# Reading an antibody interface on a bacterial translation initiation inhibitor

The target is a bacterial protein annotated as a translation initiation inhibitor, and the sequence here may be just one domain of it. The binder is an antibody Fv.

Target sequence: MKPKSIHTPNAPQAIGPYSQAICFGDLIFTSGSIALQANGEFVQGGIKEQSEQVMQNLQAVLEASGSGLEYVLKTTCFLADMGDFAVFNEIYAKAFGTHKPARSTIAVKSLPKDALVEVEVIATKKVDSSS

Starting heavy and light chains: VH: EVQLQESGPSLVKPSQTLSLTCSVTGDSVSDLRLSWIRKFPGNKLEYMGYINTMGSTLYHPSLKSRISITRDTSKNQHYLQLSSVTTEDTATYYCANIRKNYWGEGTLVTVSA VL: DIVLTQSPATLSVTPGDSVSLSCRASQSISTQLHWYQQKSHESPRLLIKYAKTLESGIPSRFSGSGSGTDFTLSINSVETEDFGMYFCQQRYTAPYTFGGGTKLEIK

Numbering runs sequentially along each chain, without a standard antibody scheme. The site combines loops and helices. The heavy chain mainly meets the target's loops around Phe42 to Gly45 and Lys113 to Leu116, while the light chain covers Gly46 to Glu49 and Asp81 to Val87.

All structures and binding changes here are computed, and none is confirmed by measurement. Each variant is built on, and compared with, the best design so far, which I call the template.

## 1. Light-chain Tyr50 to Thr and Tyr96 to Asn

It seems from the prediction that this variant binds far less strongly than the template. In the starting design, Tyr50 in CDR-L2 rests against the target's Asp81 and Gly83, and Tyr96 in CDR-L3 hydrogen-bonds to the backbone of target Gly46. The mutant cannot be placed reliably on the target, so there are no new contacts to read. Shrinking both rings plausibly removes too much surface, but neither mutation can be blamed alone.

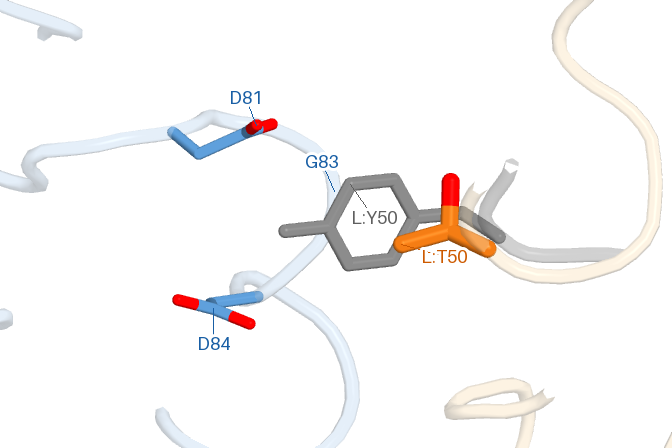
Light-chain Tyr50 to Thr near target Asp81, Gly83 and Asp84, with the old side chain gray, the new one orange and the target's residues blue. Only one of the repeated predictions is pictured each time, with dashes for its possible hydrogen bonds; the discussion ignores those that don't recur across predictions.

## 2. Light-chain Tyr96 to Gln

This variant probably binds about as strongly, going by the model. Gln96 gives up the hydrogen bond to target Gly46 and finds no lasting replacement. That bond therefore looks dispensable, which casts some suspicion on Tyr50 to Thr in variant 1, although Asn and Gln need not behave alike at position 96.

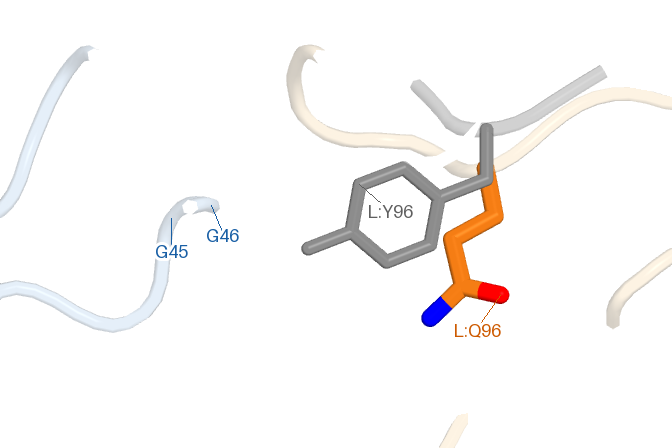
Light-chain Tyr96 to Gln beside target Gly45 and Gly46.

## 3. Light-chain Ala94 to Thr

Should this mutation be made, recognition of the target is predicted to stay much the same. Ala94 in CDR-L3 only grazes the target's Gly45 and Glu49, whereas the larger Thr settles against Gly45. Meanwhile, heavy-chain Tyr50 loses its hydrogen bond to target Gln44, so gain and loss may cancel. The starting design remains the template.

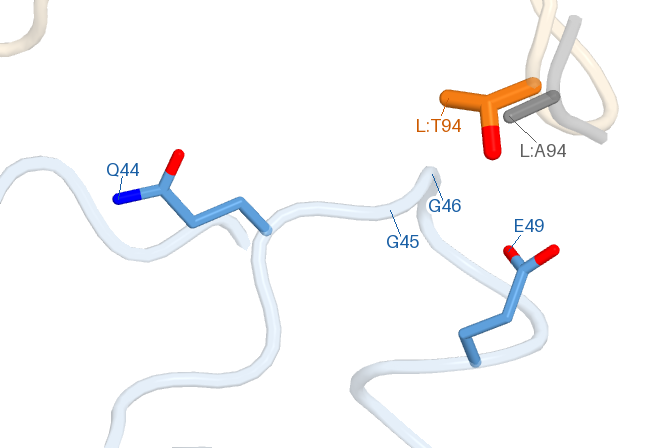
Light-chain Ala94 to Thr near target Gln44, Gly45, Gly46 and Glu49.

## 4. Light-chain Thr31 to Asn

The modelled variant appears to bind more strongly than the template. Thr31 in CDR-L1 just brushes the target's helical Gly83 and Ala86, while Asn31 hydrogen-bonds to the Gly83 backbone. Glycine leaves its backbone accessible, and the Asn amide reaches farther than the Thr hydroxyl, which likely explains the fit.

The heavy chain adjusts too. Its Tyr50 packs against target Gln44, Ser56 bonds to Glu41, Thr53 shifts from Asp114 to Lys113, and Arg33 loses its salt bridge with Asp114. This variant becomes the template.

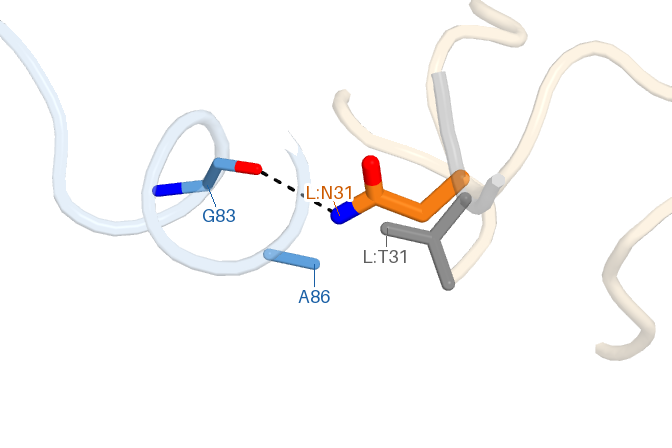
Light-chain Thr31 to Asn beside target Gly83 and Ala86.

## 5. Heavy-chain Asp31 to Phe

This variant is expected to bind less strongly. Asp31 in CDR-H1 lies at the fringe of target Asp114. Removing a negative charge there might sound attractive, but the Phe ring finds nothing to hold. Heavy-chain Arg33, Thr53 and Arg99 gain contacts with Asp114, while Tyr50 loses its packing on target Gln44 and its bond to the Gly45 backbone, and Thr53 leaves Lys113. The cost may come from that rearrangement.

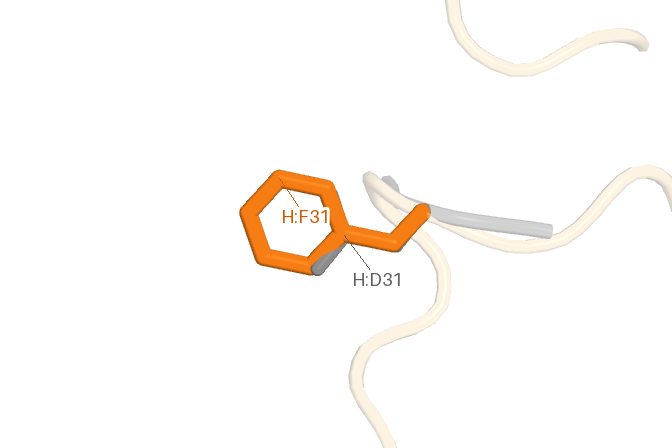
Heavy-chain Asp31 to Phe, with the old binder laid onto the new pose and no target residue near enough to draw.

## 6. Light-chain Asn31 to Thr and Tyr96 to Ser

With both mutations made, predicted recognition deteriorates. Thr31 gives up the bond to target Gly83, and Ser96 loses the faint contact that Tyr96 has with Gly45 and Gly46 in this template. Heavy-chain Tyr50 and Thr53 also lose their bonds to the target's backbone, despite gains elsewhere at Gln44 and Asp114. Since position 31 simply reverses variant 4, it could account for the drop, leaving the effect of Ser96 unresolved.

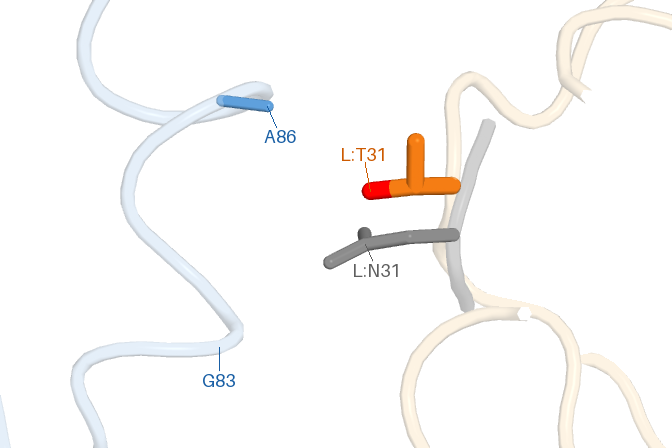
Light-chain Asn31 to Thr beside target Gly83 and Ala86.

## 7. Light-chain Lys49 to Tyr

It seems that this variant binds far less strongly in the model. Lys49 is a framework residue just before CDR-L2, yet it forms a salt bridge with target Asp81. Neutral Tyr cannot replace that pairing and makes no stable contact. Heavy-chain Tyr50 and Thr53 again lose their backbone bonds to target Gly45 and Lys113, and the return of the Arg33 bridge to Asp114 does not compensate. My inference is that Lys49 helps anchor the whole pose.

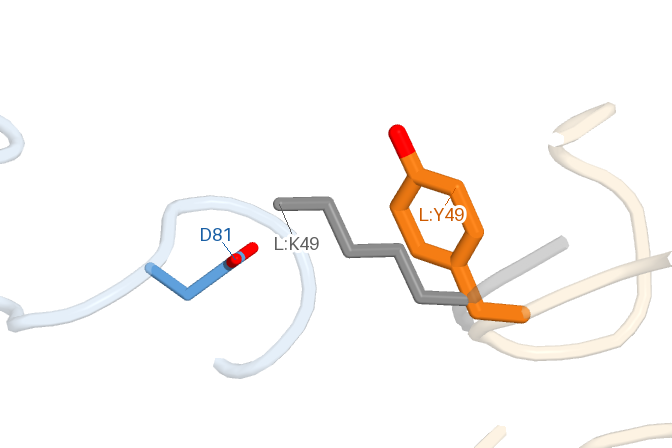
Light-chain Lys49 to Tyr next to target Asp81.

## 8. Heavy-chain Asn52 to Leu and Lys100 to Tyr

The computed result is that this variant probably binds less strongly. In CDR-H2, Asn52 hydrogen-bonds to the backbone of target Phe42, where Leu can only pack. In CDR-H3, Lys100 forms a salt bridge with target Asp114, which Tyr trades for a bond to the Lys109 backbone.

Heavy-chain Tyr50 also loses its packing on Gln44, though heavy-chain Arg33 and light-chain Tyr96 gain contacts. The original polar pairings may suit these loops better, but the two mutations cannot be separated.

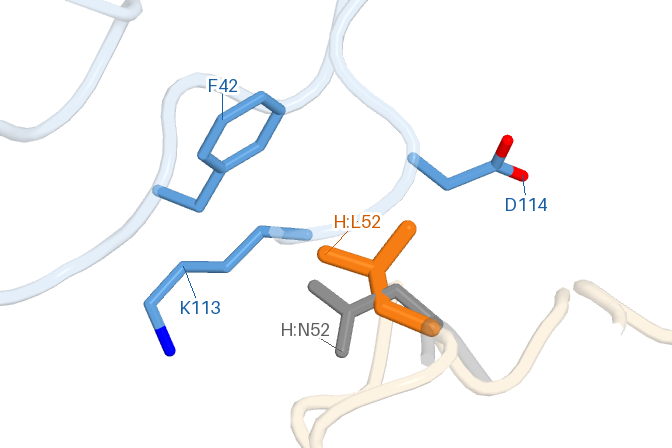
Heavy-chain Asn52 to Leu near target Phe42, Lys113 and Asp114, with the old binder laid onto the new pose.

## 9. Heavy-chain Leu32 to Arg and Ser56 to Gln

Should these mutations be made, recognition is predicted to improve. Ser56 in CDR-H2 bonds to target Glu41, whereas the longer Gln both packs against Phe42 and hydrogen-bonds to its backbone. Arg32 in CDR-H1, like the Leu before it, only skims target Asp114, although its positive charge should suit that neighbor. Heavy-chain Thr53 and Arg99 also gain contacts with Asp114.

Gln56 shows the more visible change, but the credit belongs to the pair. Both are carried into the new template.

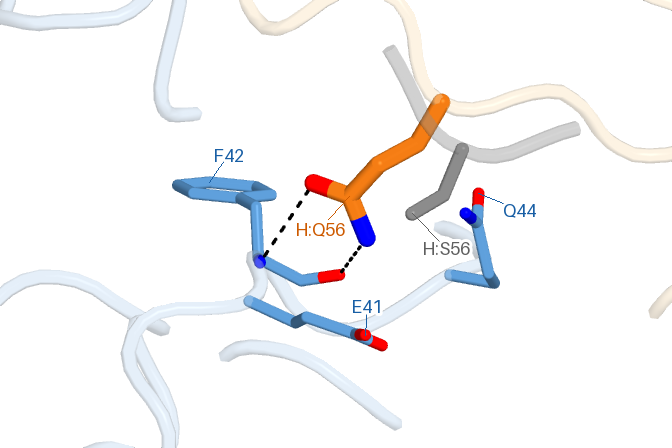
Heavy-chain Ser56 to Gln beside target Glu41, Phe42 and Gln44.

## 10. Heavy-chain Asp31 to Asn

This variant appears to match the template in predicted binding. Asn keeps the shape of Asp without the charge, and both stay at the margin of target Asp114. Taken with variant 5, this suggests that the charge matters little and that Phe suffers for its bulk or hydrophobicity. Asp31 stays.

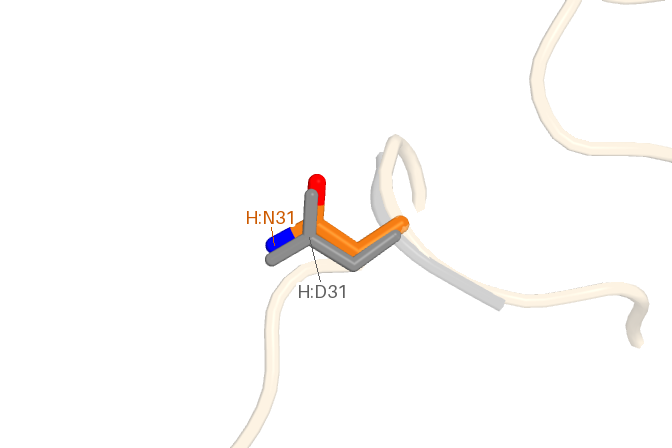
Heavy-chain Asp31 to Asn, with no target residue within drawing range.

## 11. Heavy-chain Ile98 to Leu

This variant probably binds as strongly, according to the prediction. Position 98 is in CDR-H3, but neither side chain keeps contact with the target. Swapping similar hydrophobic residues here presumably disturbs little, and Ile98 is retained.

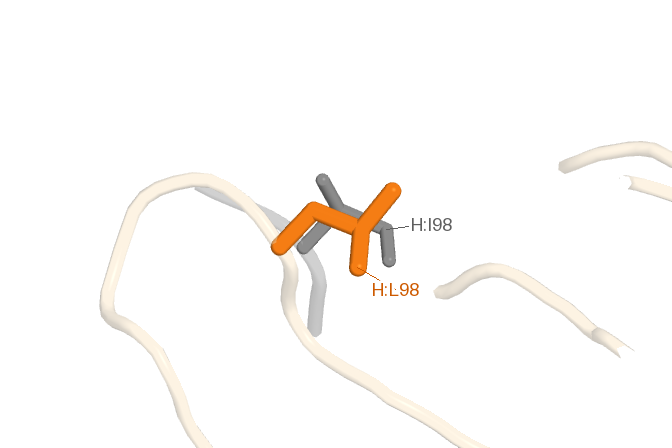
Heavy-chain Ile98 to Leu, with no target residue close enough to show.

## 12. Heavy-chain Tyr50 to Phe and light-chain Tyr50 to Leu

If both mutations are made, modelled recognition deteriorates sharply. Heavy-chain Phe50 still packs against target Gln44 but, lacking the hydroxyl, loses the bonds to Gln44 and the Gly45 backbone. Light-chain Tyr50 covers target Asp81, Gly83 and Asp84 and hydrogen-bonds to Asp84, while Leu retains only the Gly83 contact. Heavy-chain Arg33 also loses its hydrogen bonds to Gly45 and Asp114, though Arg99 gains packing on Asp114.

These polar surfaces seem to favor a ring with a hydroxyl, but the loss cannot be divided between the two tyrosines.

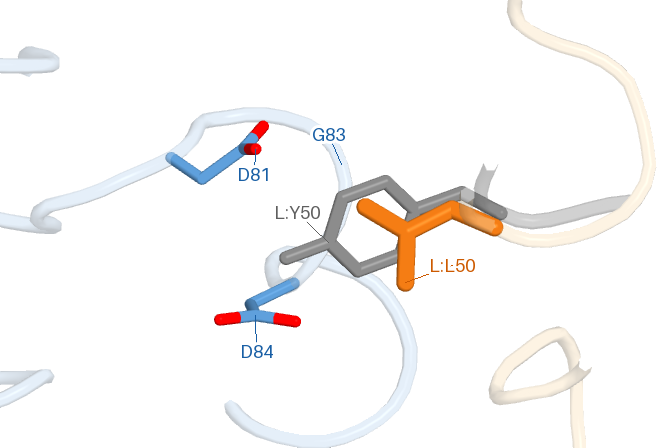
Light-chain Tyr50 to Leu against target Asp81, Gly83 and Asp84.

## 13. Light-chain Thr93 to Asn

It seems that predicted binding is about as strong as the template's. Thr93 in CDR-L3 hydrogen-bonds to target Glu49, which Asn hardly reaches. That bond apparently adds little, perhaps because water serves Glu49 equally well. The template keeps Thr93.

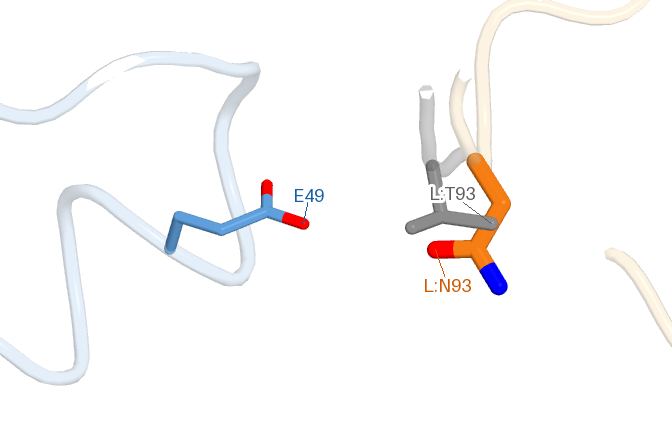
Light-chain Thr93 to Asn near target Glu49.

## 14. Heavy-chain Leu34 to Trp

This variant is predicted to bind more strongly. Neither residue at this CDR-H1 position has a lasting contact with the target, and heavy-chain Arg99 actually loses its bond to the backbone of target Asp114, so the contacts do not explain the gain. Trp might support the loop from within the antibody, but that is a guess. The mutation is kept.

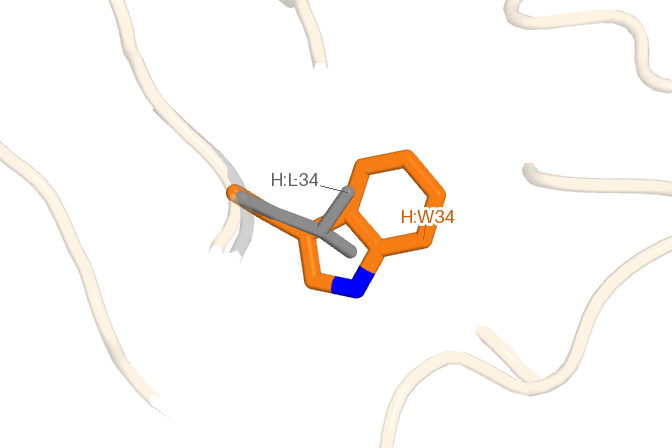
Heavy-chain Leu34 to Trp, with no target residue near enough to appear.

## The resulting design

Variant 14 is the best overall, with a confidently modelled interface and far stronger predicted binding than the start. It carries light-chain Thr31 to Asn plus heavy-chain Leu32 to Arg, Leu34 to Trp and Ser56 to Gln. In this model, Arg32 forms a salt bridge with target Asp114.

Final heavy and light chains: VH: EVQLQESGPSLVKPSQTLSLTCSVTGDSVSDRRWSWIRKFPGNKLEYMGYINTMGQTLYHPSLKSRISITRDTSKNQHYLQLSSVTTEDTATYYCANIRKNYWGEGTLVTVSA VL: DIVLTQSPATLSVTPGDSVSLSCRASQSISNQLHWYQQKSHESPRLLIKYAKTLESGIPSRFSGSGSGTDFTLSINSVETEDFGMYFCQQRYTAPYTFGGGTKLEIK

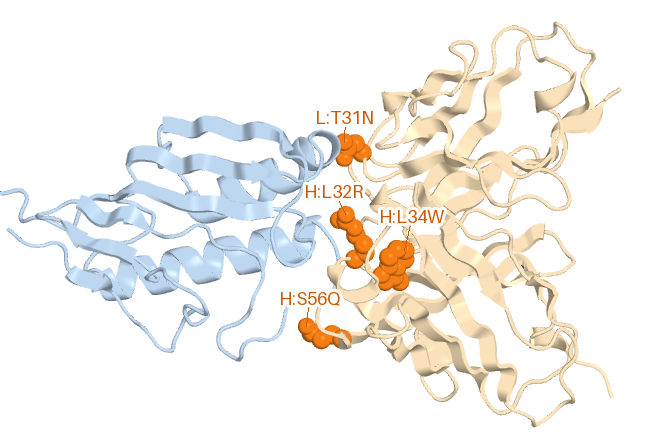
The whole final complex, with the target pale blue, the binder pale orange and the side chains that differ from the start as orange spheres.

## What this target wants from a binder

The predictions favor a light chain that grips the target's Asp81 to Val87 stretch, with positive Lys49 at Asp81 and an Asn31 amide at the Gly83 backbone. Light-chain Tyr50 also looks worth keeping across Asp81, Gly83 and Asp84, though it is only ever changed alongside another residue. Light-chain Gln32 and Tyr92 cover Val87 but go untested.

On the heavy chain, the favored designs use side chains that both pack and hydrogen-bond, namely Tyr50 at target Gln44 and Gly45, and Gln56 at Phe42. They place Arg32 and Arg99 by Asp114, and have Trp at position 34 for reasons that remain unclear.

Light-chain positions 93, 94 and 96 and heavy-chain positions 31 and 98 each tolerate a modest substitution without predicted gain. Avoid Phe at heavy-chain 31, Tyr in place of light-chain Lys49, and mutation pairs that strip out tyrosines or other polar partners. Restoring the heavy-chain Arg33 bridge to target Asp114 is no goal in itself, since it reappears in several variants predicted to bind less strongly.